Client: The target is a kinesin light chain from sordariomyceta: MLTSIGNLASTFWKQGRWEEAEKLNIRVLEARKTKLGANHPDTLVSMGNLASTYRIQGRWKEAEKLEVQALEMSKMKLGTDHPDTLASMNDLAGIYWDSTRFEEAKTLMRHCVQLRGVRLGDKHLDYLSAAKTLARWES

The starting nanobody, numbered sequentially along its chain, is: EVQLVESGGGVVQPGGSLRLSCVASRIDFSTLIMAWYRQTPGNQRDWLATIYFLGFTLYADSVKGRFTVSRDNAKNTVYLQMNSLRPEDTALYYCRDNTNGYWGQGTLVTVSS

Computed backbone of the complex, before any changes:
Amino acid sequence: MLTSIGNLASTFWKQGRWEEAEKLNIRVLEARKTKLGANHPDTLVSMGNLASTYRIQGRWKEAEKLEVQALEMSKMKLGTDHPDTLASMNDLAGIYWDSTRFEEAKTLMRHCVQLRGVRLGDKHLDYLSAAKTLARWES
Amino acid sequence: EVQLVESGGGVVQPGGSLRLSCVASRIDFSTLIMAWYRQTPGNQRDWLATIYFLGFTLYADSVKGRFTVSRDNAKNTVYLQMNSLRPEDTALYYCRDNTNGYWGQGTLVTVSS
Repeated sequence: MLTSIGNLASTFWKQGRWEEAEKLNIRVLEARKTKLGANHPDTLVSMGNLASTYRIQGRWKEAEKLEVQALEMSKMKLGTDHPDTLASMNDLAGIYWDSTRFEEAKTLMRHCVQLRGVRLGDKHLDYLSAAKTLARWES
Repeated sequence: EVQLVESGGGVVQPGGSLRLSCVASRIDFSTLIMAWYRQTPGNQRDWLATIYFLGFTLYADSVKGRFTVSRDNAKNTVYLQMNSLRPEDTALYYCRDNTNGYWGQGTLVTVSS
């Protein structure tokens, strides 16, 4: 049930139906908080999904708050180098970039690229995506 | 309305250390993303460091390894420990509540050569 609603939210997001995606992401997040707890890894993923929707809507303060909550809890529960922690770091850097906080964005993305390189290797798609993004931001 | 009061600035010799404090009032400090900036005359404010809710920190390259940001939520205070100070660190130092966008009034640090 919740996974299916999340998949529909992702579909709406890709179609540019961001208000509809937001409503579904809020439903999934609240349901997961209730069922699994606020600190459960799946709940943290839902925070990131909602933050991504706020980000593209230009609601950068709301996006930052949620992504930082997800990042810090993921760091504490799963570790600094865990793929989910690095995904939150990548997404937070994107929020900073979109809100013209360029030095913060680049600093955070450099950390993400470094850690993804060490843990996943330089041929991994997640590493390559972050490295390409950083190269664009530094050019 | 959030009020931020920086303190601890002063004159110090190159290679010296200084600790800045910033006390936040009228807010639940534990929910704030706090940051330090500095400004020299005629320039925009430069970001230095950020500290998040649970203590994750981020540093600008120019100060990494020399400056340490920390927070004490019980005292509603964020600190900036500045070591190995250089004349180019001379500036007006501001703390900022990045969550709500409020700035302090700044504290002057002078590193005499």

Consultant: All structures and binding outcomes here are computer predictions, not measurements.

Client: In the binder's CDR2, the Gly55 backbone hydrogen-bonds to target Glu72. Does G55P weaken the interaction?

Consultant: Yes, the predicted interaction is much weaker, with no reliable binding pose. Proline lacks a backbone NH and restricts the chain, so it probably disrupts the turn facing Glu72.

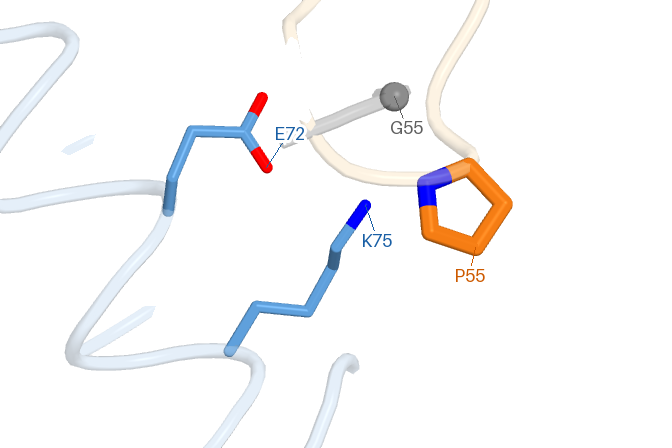
G55P near target Glu72 and Lys75, with the old residue gray, the new one orange and target residues blue. The close-ups each come from a single predicted structure, whose polar contacts are dashed; the text follows the consensus of the predictions, so the two can differ.

Client: Binder Leu54 rests against target Glu72 and hydrogen-bonds to it through the backbone. How does L54T fare?

Consultant: Far worse than the starting design, still our reference. Again, no dependable pose emerges. Threonine is shorter and branches near the backbone, which may spoil both the packing and the turn.

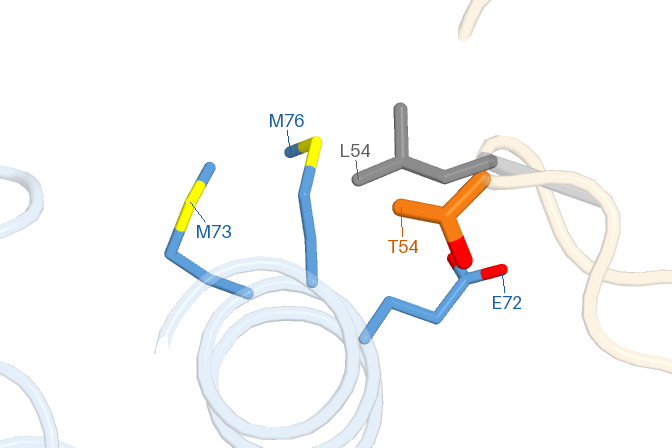
L54T overlaid on the earlier design's pose, with target Glu72, Met73 and Met76.

Client: Binder Phe56 lies against target Leu71, Glu72, Lys75 and Leu108, with a backbone bond to Glu72. Assess whether F56W damages binding.

Consultant: It doesn't; predicted binding improves, making this the reference. Tryptophan keeps those contacts and also reaches target Leu92. Its larger ring likely fills this mostly hydrophobic patch better.

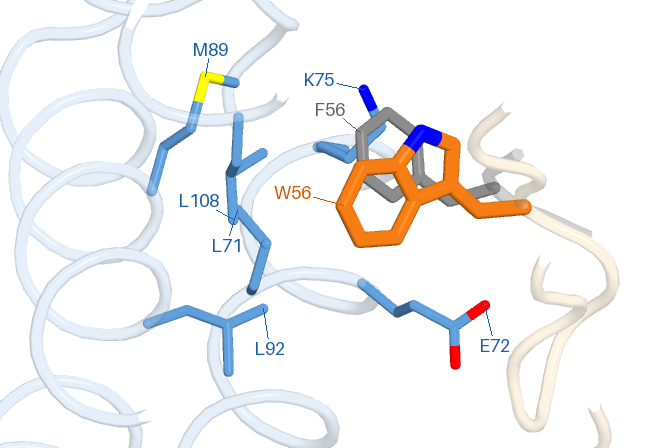
F56W among target Leu71, Glu72, Lys75, Leu92 and Leu108.

Client: Next come L32S and I33P in CDR1, with F53M. Leu32 has no lasting contact, Ile33 touches target Glu64 and Val68, and Phe53 meets Val68 and Gln69, its backbone bonding to Glu72. Is binding better, or not?

Consultant: Better, as modelled, and all three carry into the new reference. Ser32 makes no steady contact, Pro33 retains Val68, and Met53 lies against Val68 and Glu72, keeping the backbone bond. Binder Trp56 loses Leu92 and trades its backbone bond to Glu72 for a side-chain one. The loops may settle more comfortably, but no single substitution can take the credit.

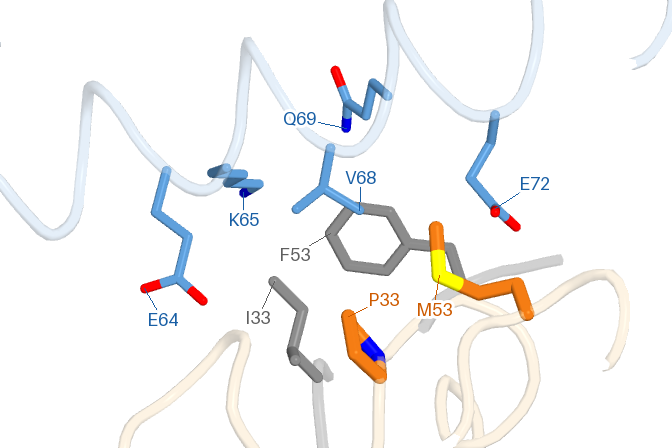
F53M and I33P beside target Glu64, Val68, Gln69 and Glu72.

Client: Another variant combines M53P, removing that methionine, with N98R and G101D in CDR3. Asn98 only grazes target Glu64, Arg101 and Glu104, and Gly101 grazes target Lys61. Does it outperform the reference?

Consultant: No, it is predicted to underperform badly. Binder Arg98 forms a salt bridge with Glu104 but crowds the like-charged target Arg101, while binder Asp101 pairs with Lys61. Pro53 loses the Glu72 bond and most of its packing, and binder Pro33, Thr50 and Trp56 lose contacts too. The new salt bridges apparently cannot offset this.

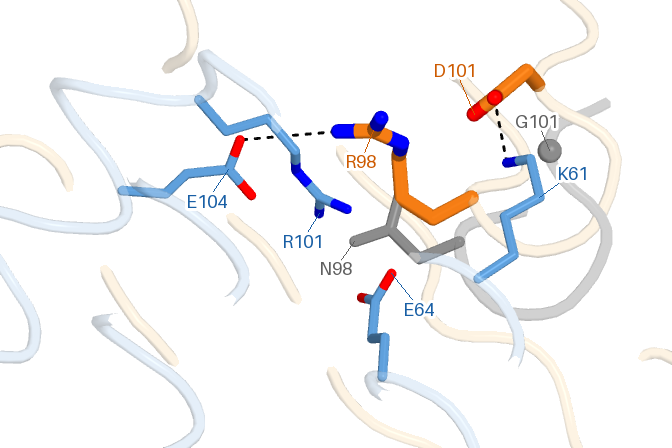
N98R and G101D with target Lys61, Glu64, Arg101 and Glu104.

Client: Binder Tyr52 touches target Val68 and hydrogen-bonds to target Tyr96. Does Y52G, together with M53F and G101D, weaken the interaction?

Consultant: Yes, the computed interaction weakens. Gly52 scarcely reaches the target, Phe53 keeps only its backbone bond, and Trp56 loses its bond to Glu72. Binder Asp101 again pairs with Lys61, and CDR1 gains contacts with target Lys65. Losing the tyrosine is a plausible cause, though it isn't isolated.

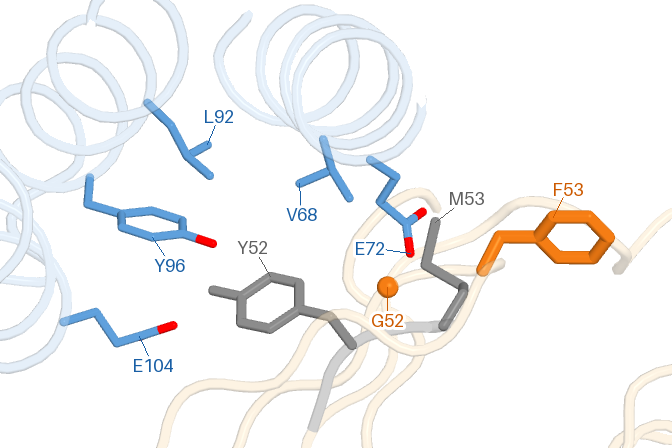
Y52G and M53F near target Val68, Glu72 and Tyr96.

Client: How does Y52I alone fare, replacing that same contact with Val68 and bond to Tyr96?

Consultant: Far worse in the prediction, with no trustworthy pose. Hydrophobicity alone seems insufficient: isoleucine offers neither the flat ring nor the hydroxyl.

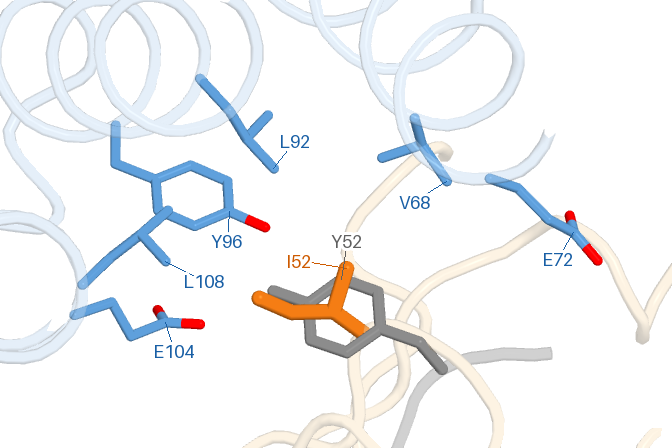
Y52I with target Val68, Glu72, Leu92 and Tyr96.

Client: Binder Thr50 hydrogen-bonds to target Glu104, Trp56 sits in its leucine-lined patch, and Thr99 brushes Lys61 and Lys65. Assess whether T50N, W56L and T99E together damage binding.

Consultant: They do; predicted binding suffers greatly. Asn50 preserves the Glu104 bond, and Glu99 makes a backbone bond to Lys61. Leu56, however, misses target Leu108 and bonds to Glu72 only through its backbone, while Pro33 and Met53 lose some packing. This fits a need for a large ring at 56, though the other substitutions may contribute.

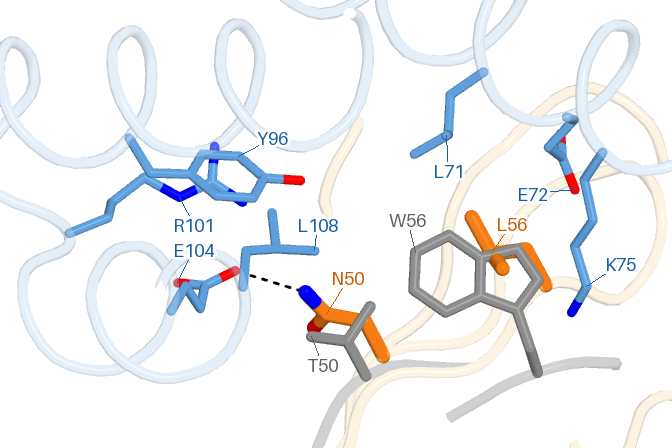
W56L and T50N with target Leu71, Glu72, Lys75, Glu104 and Leu108.

Client: The backbone of binder Asn100 bonds to target Lys61. Is binding better after N100F, or not?

Consultant: No, it is expected to be worse. That bond survives, and binder Tyr37 gains one to target Glu104, so the contacts don't explain the decline.

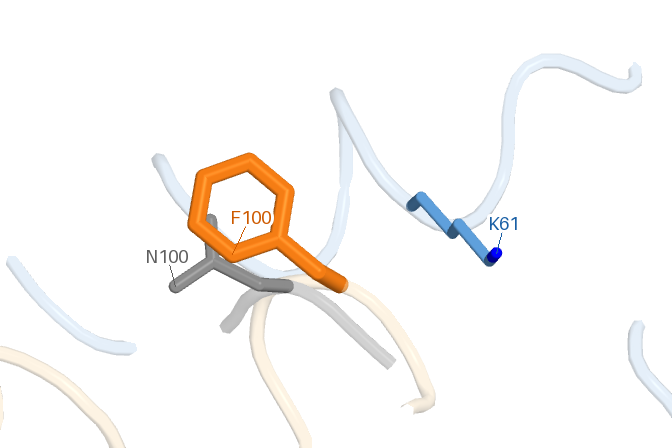
N100F beside target Lys61.

Client: Binder Thr99 only skims target Lys61 and Lys65. Does the T99D variant outperform the reference?

Consultant: No, it underperforms in the prediction. Asp99 leans on Lys65 without forming a salt bridge. Binder Leu54 gains contact with target Met76, but Thr50 loses its Glu104 bond, suggesting an unhelpful shift in the binder's seating.

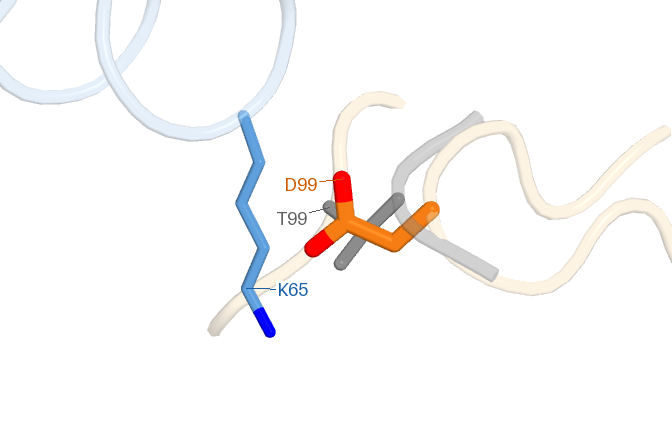
T99D beside target Lys65.

Client: Binder Tyr52 bonds to target Tyr96, Leu58 rests on target Thr107 and Leu108, and binder Arg96 sits near the like-charged target Arg101. Do Y52F, L58I and R96N weaken the interaction?

Consultant: Yes, as modelled. Phe52 keeps Val68 but cannot make the hydroxyl bond, Ile58 hardly reaches Thr107 and loses Leu108, and Asn96 has no steady partner. CDR3 contacts rearrange, and Pro33 leaves Val68. Any of these could matter.

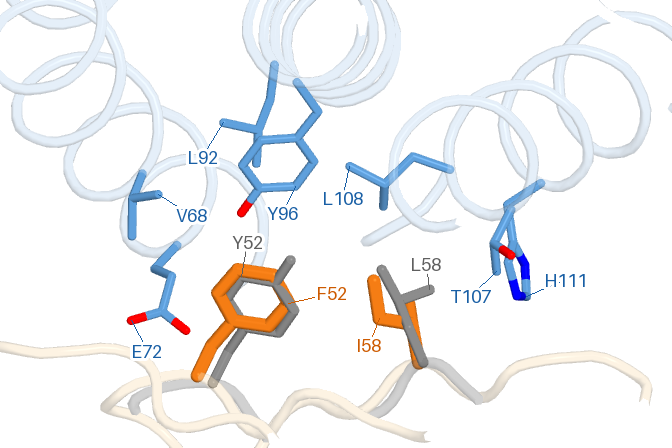
Y52F and L58I with target Val68, Tyr96, Thr107 and Leu108.

Client: R96E alone reverses the binder's charge near target Arg101. How does it fare?

Consultant: Worse, by prediction. Glu96 forms no lasting salt bridge. Binder Asn98 gains bonds to Lys61 and Arg101, but Pro33, Thr50 and Asn100 lose their contacts. The arginine may support the loop arrangement despite the nearby positive charge.

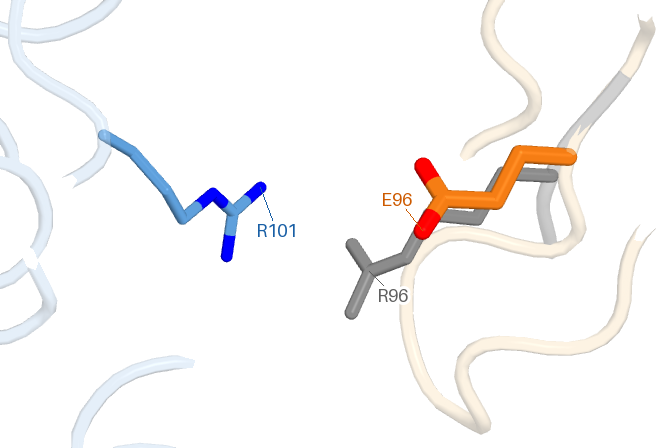
R96E near target Arg101.

Client: Binder Met53 covers target Val68, both it and Leu54 touch and bond to Glu72, and Asn100 bonds to Lys61. Assess whether M53Y, L54R and N100Y damage binding.

Consultant: They do; modelled binding falls sharply. Tyr53 and Tyr100 retain the old contacts. Arg54 touches Glu72 and Met76, but loses the backbone bond and forms no salt bridge. As with L54T, disturbing the turn is a possible cause, though not isolated here.

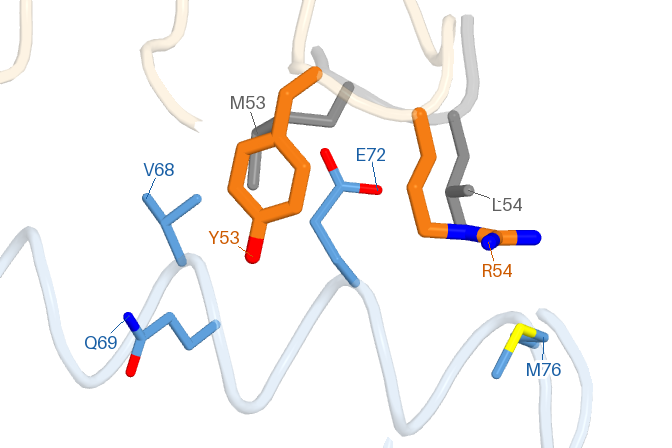
M53Y and L54R with target Val68, Gln69, Glu72 and Met76.

Client: Binder Tyr59 makes only glancing contact with target Thr107. Is binding better after Y59F, or not?

Consultant: Not better; predicted binding is about unchanged, and the reference keeps tyrosine. Phe59 is equally peripheral, so the hydroxyl seems dispensable.

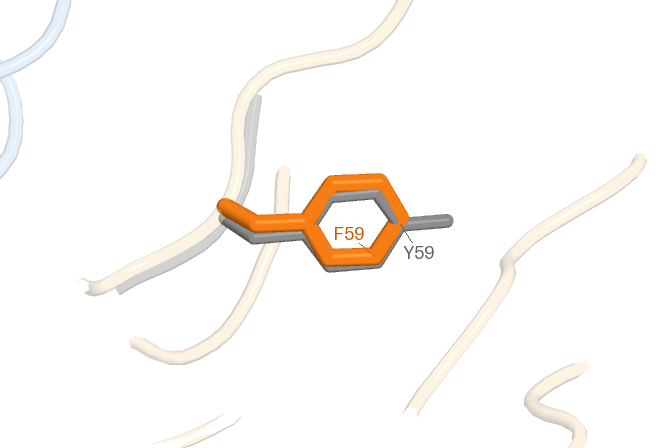
Y59F, with no target residue near enough to be drawn.

Client: Take M53F, Y59S and R96K, at the binder positions facing Val68 and Glu72, Thr107, and Arg101 respectively. Does this variant outperform the reference?

Consultant: No, it is predicted to underperform. Phe53 keeps its packing but loses the Glu72 backbone bond, Ser59 stays marginal, and Lys96 remains near Arg101. Binder Asn100 loses its Lys61 bond, while Tyr37 and Leu54 gain contacts with target Glu104 and Met73. The lost backbone bonds may outweigh those gains.

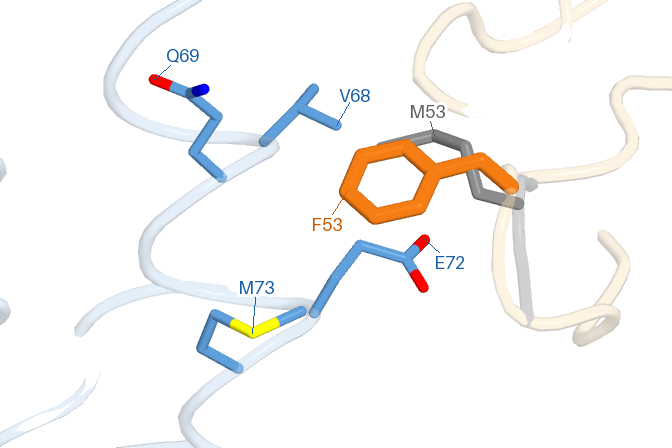
M53F with target Val68, Gln69, Glu72 and Met73.

Client: Which design is best overall?

Consultant: The one carrying L32S, I33P, F53M and F56W. It is predicted to bind far better than the start, with moderate confidence in its interface: EVQLVESGGGVVQPGGSLRLSCVASRIDFSTSPMAWYRQTPGNQRDWLATIYMLGWTLYADSVKGRFTVSRDNAKNTVYLQMNSLRPEDTALYYCRDNTNGYWGQGTLVTVSS

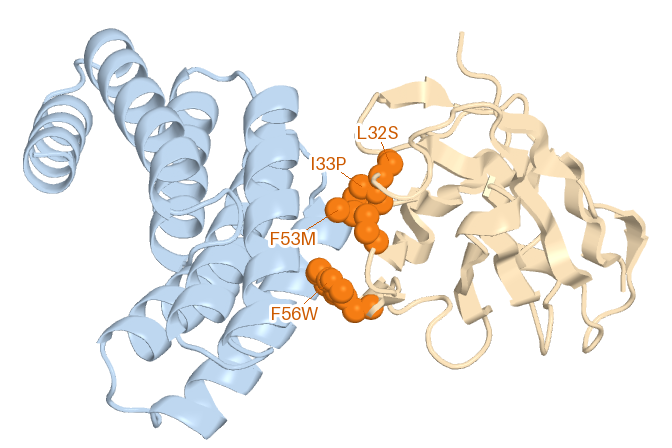
The final complex, with the target pale blue, the binder pale orange and the changed side chains as orange spheres.

Client: What does this target want from a binder?

Consultant: The predictions favor a CDR2 that wraps around target Glu72, offering backbone bonds from binder positions 53 and 54. They favor tryptophan at 56 against target Leu71, Lys75 and Leu108, and tyrosine at 52, touching Val68 and bonding to Tyr96. Leu54 and Gly55 appear to preserve the turn. Met53 and Pro33 cover Val68, although their benefit appears only jointly with Ser32.

Around that core, the favored design sets binder Trp47 against target Glu103, Glu104 and Thr107, and Leu58 against Thr107 and Leu108. Binder Thr50 bonds to Glu104, Asp61 pairs with Arg110, and the Asn100 backbone meets Lys61. Position 59 tolerates either tyrosine or phenylalanine.

The predictions argue against proline at 55, threonine at 54, removing the ring at 52 and placing an aromatic at 100. They also discourage charge matching by proximity alone: every variant that alters a CDR3 charge fares worse, even when a salt bridge forms.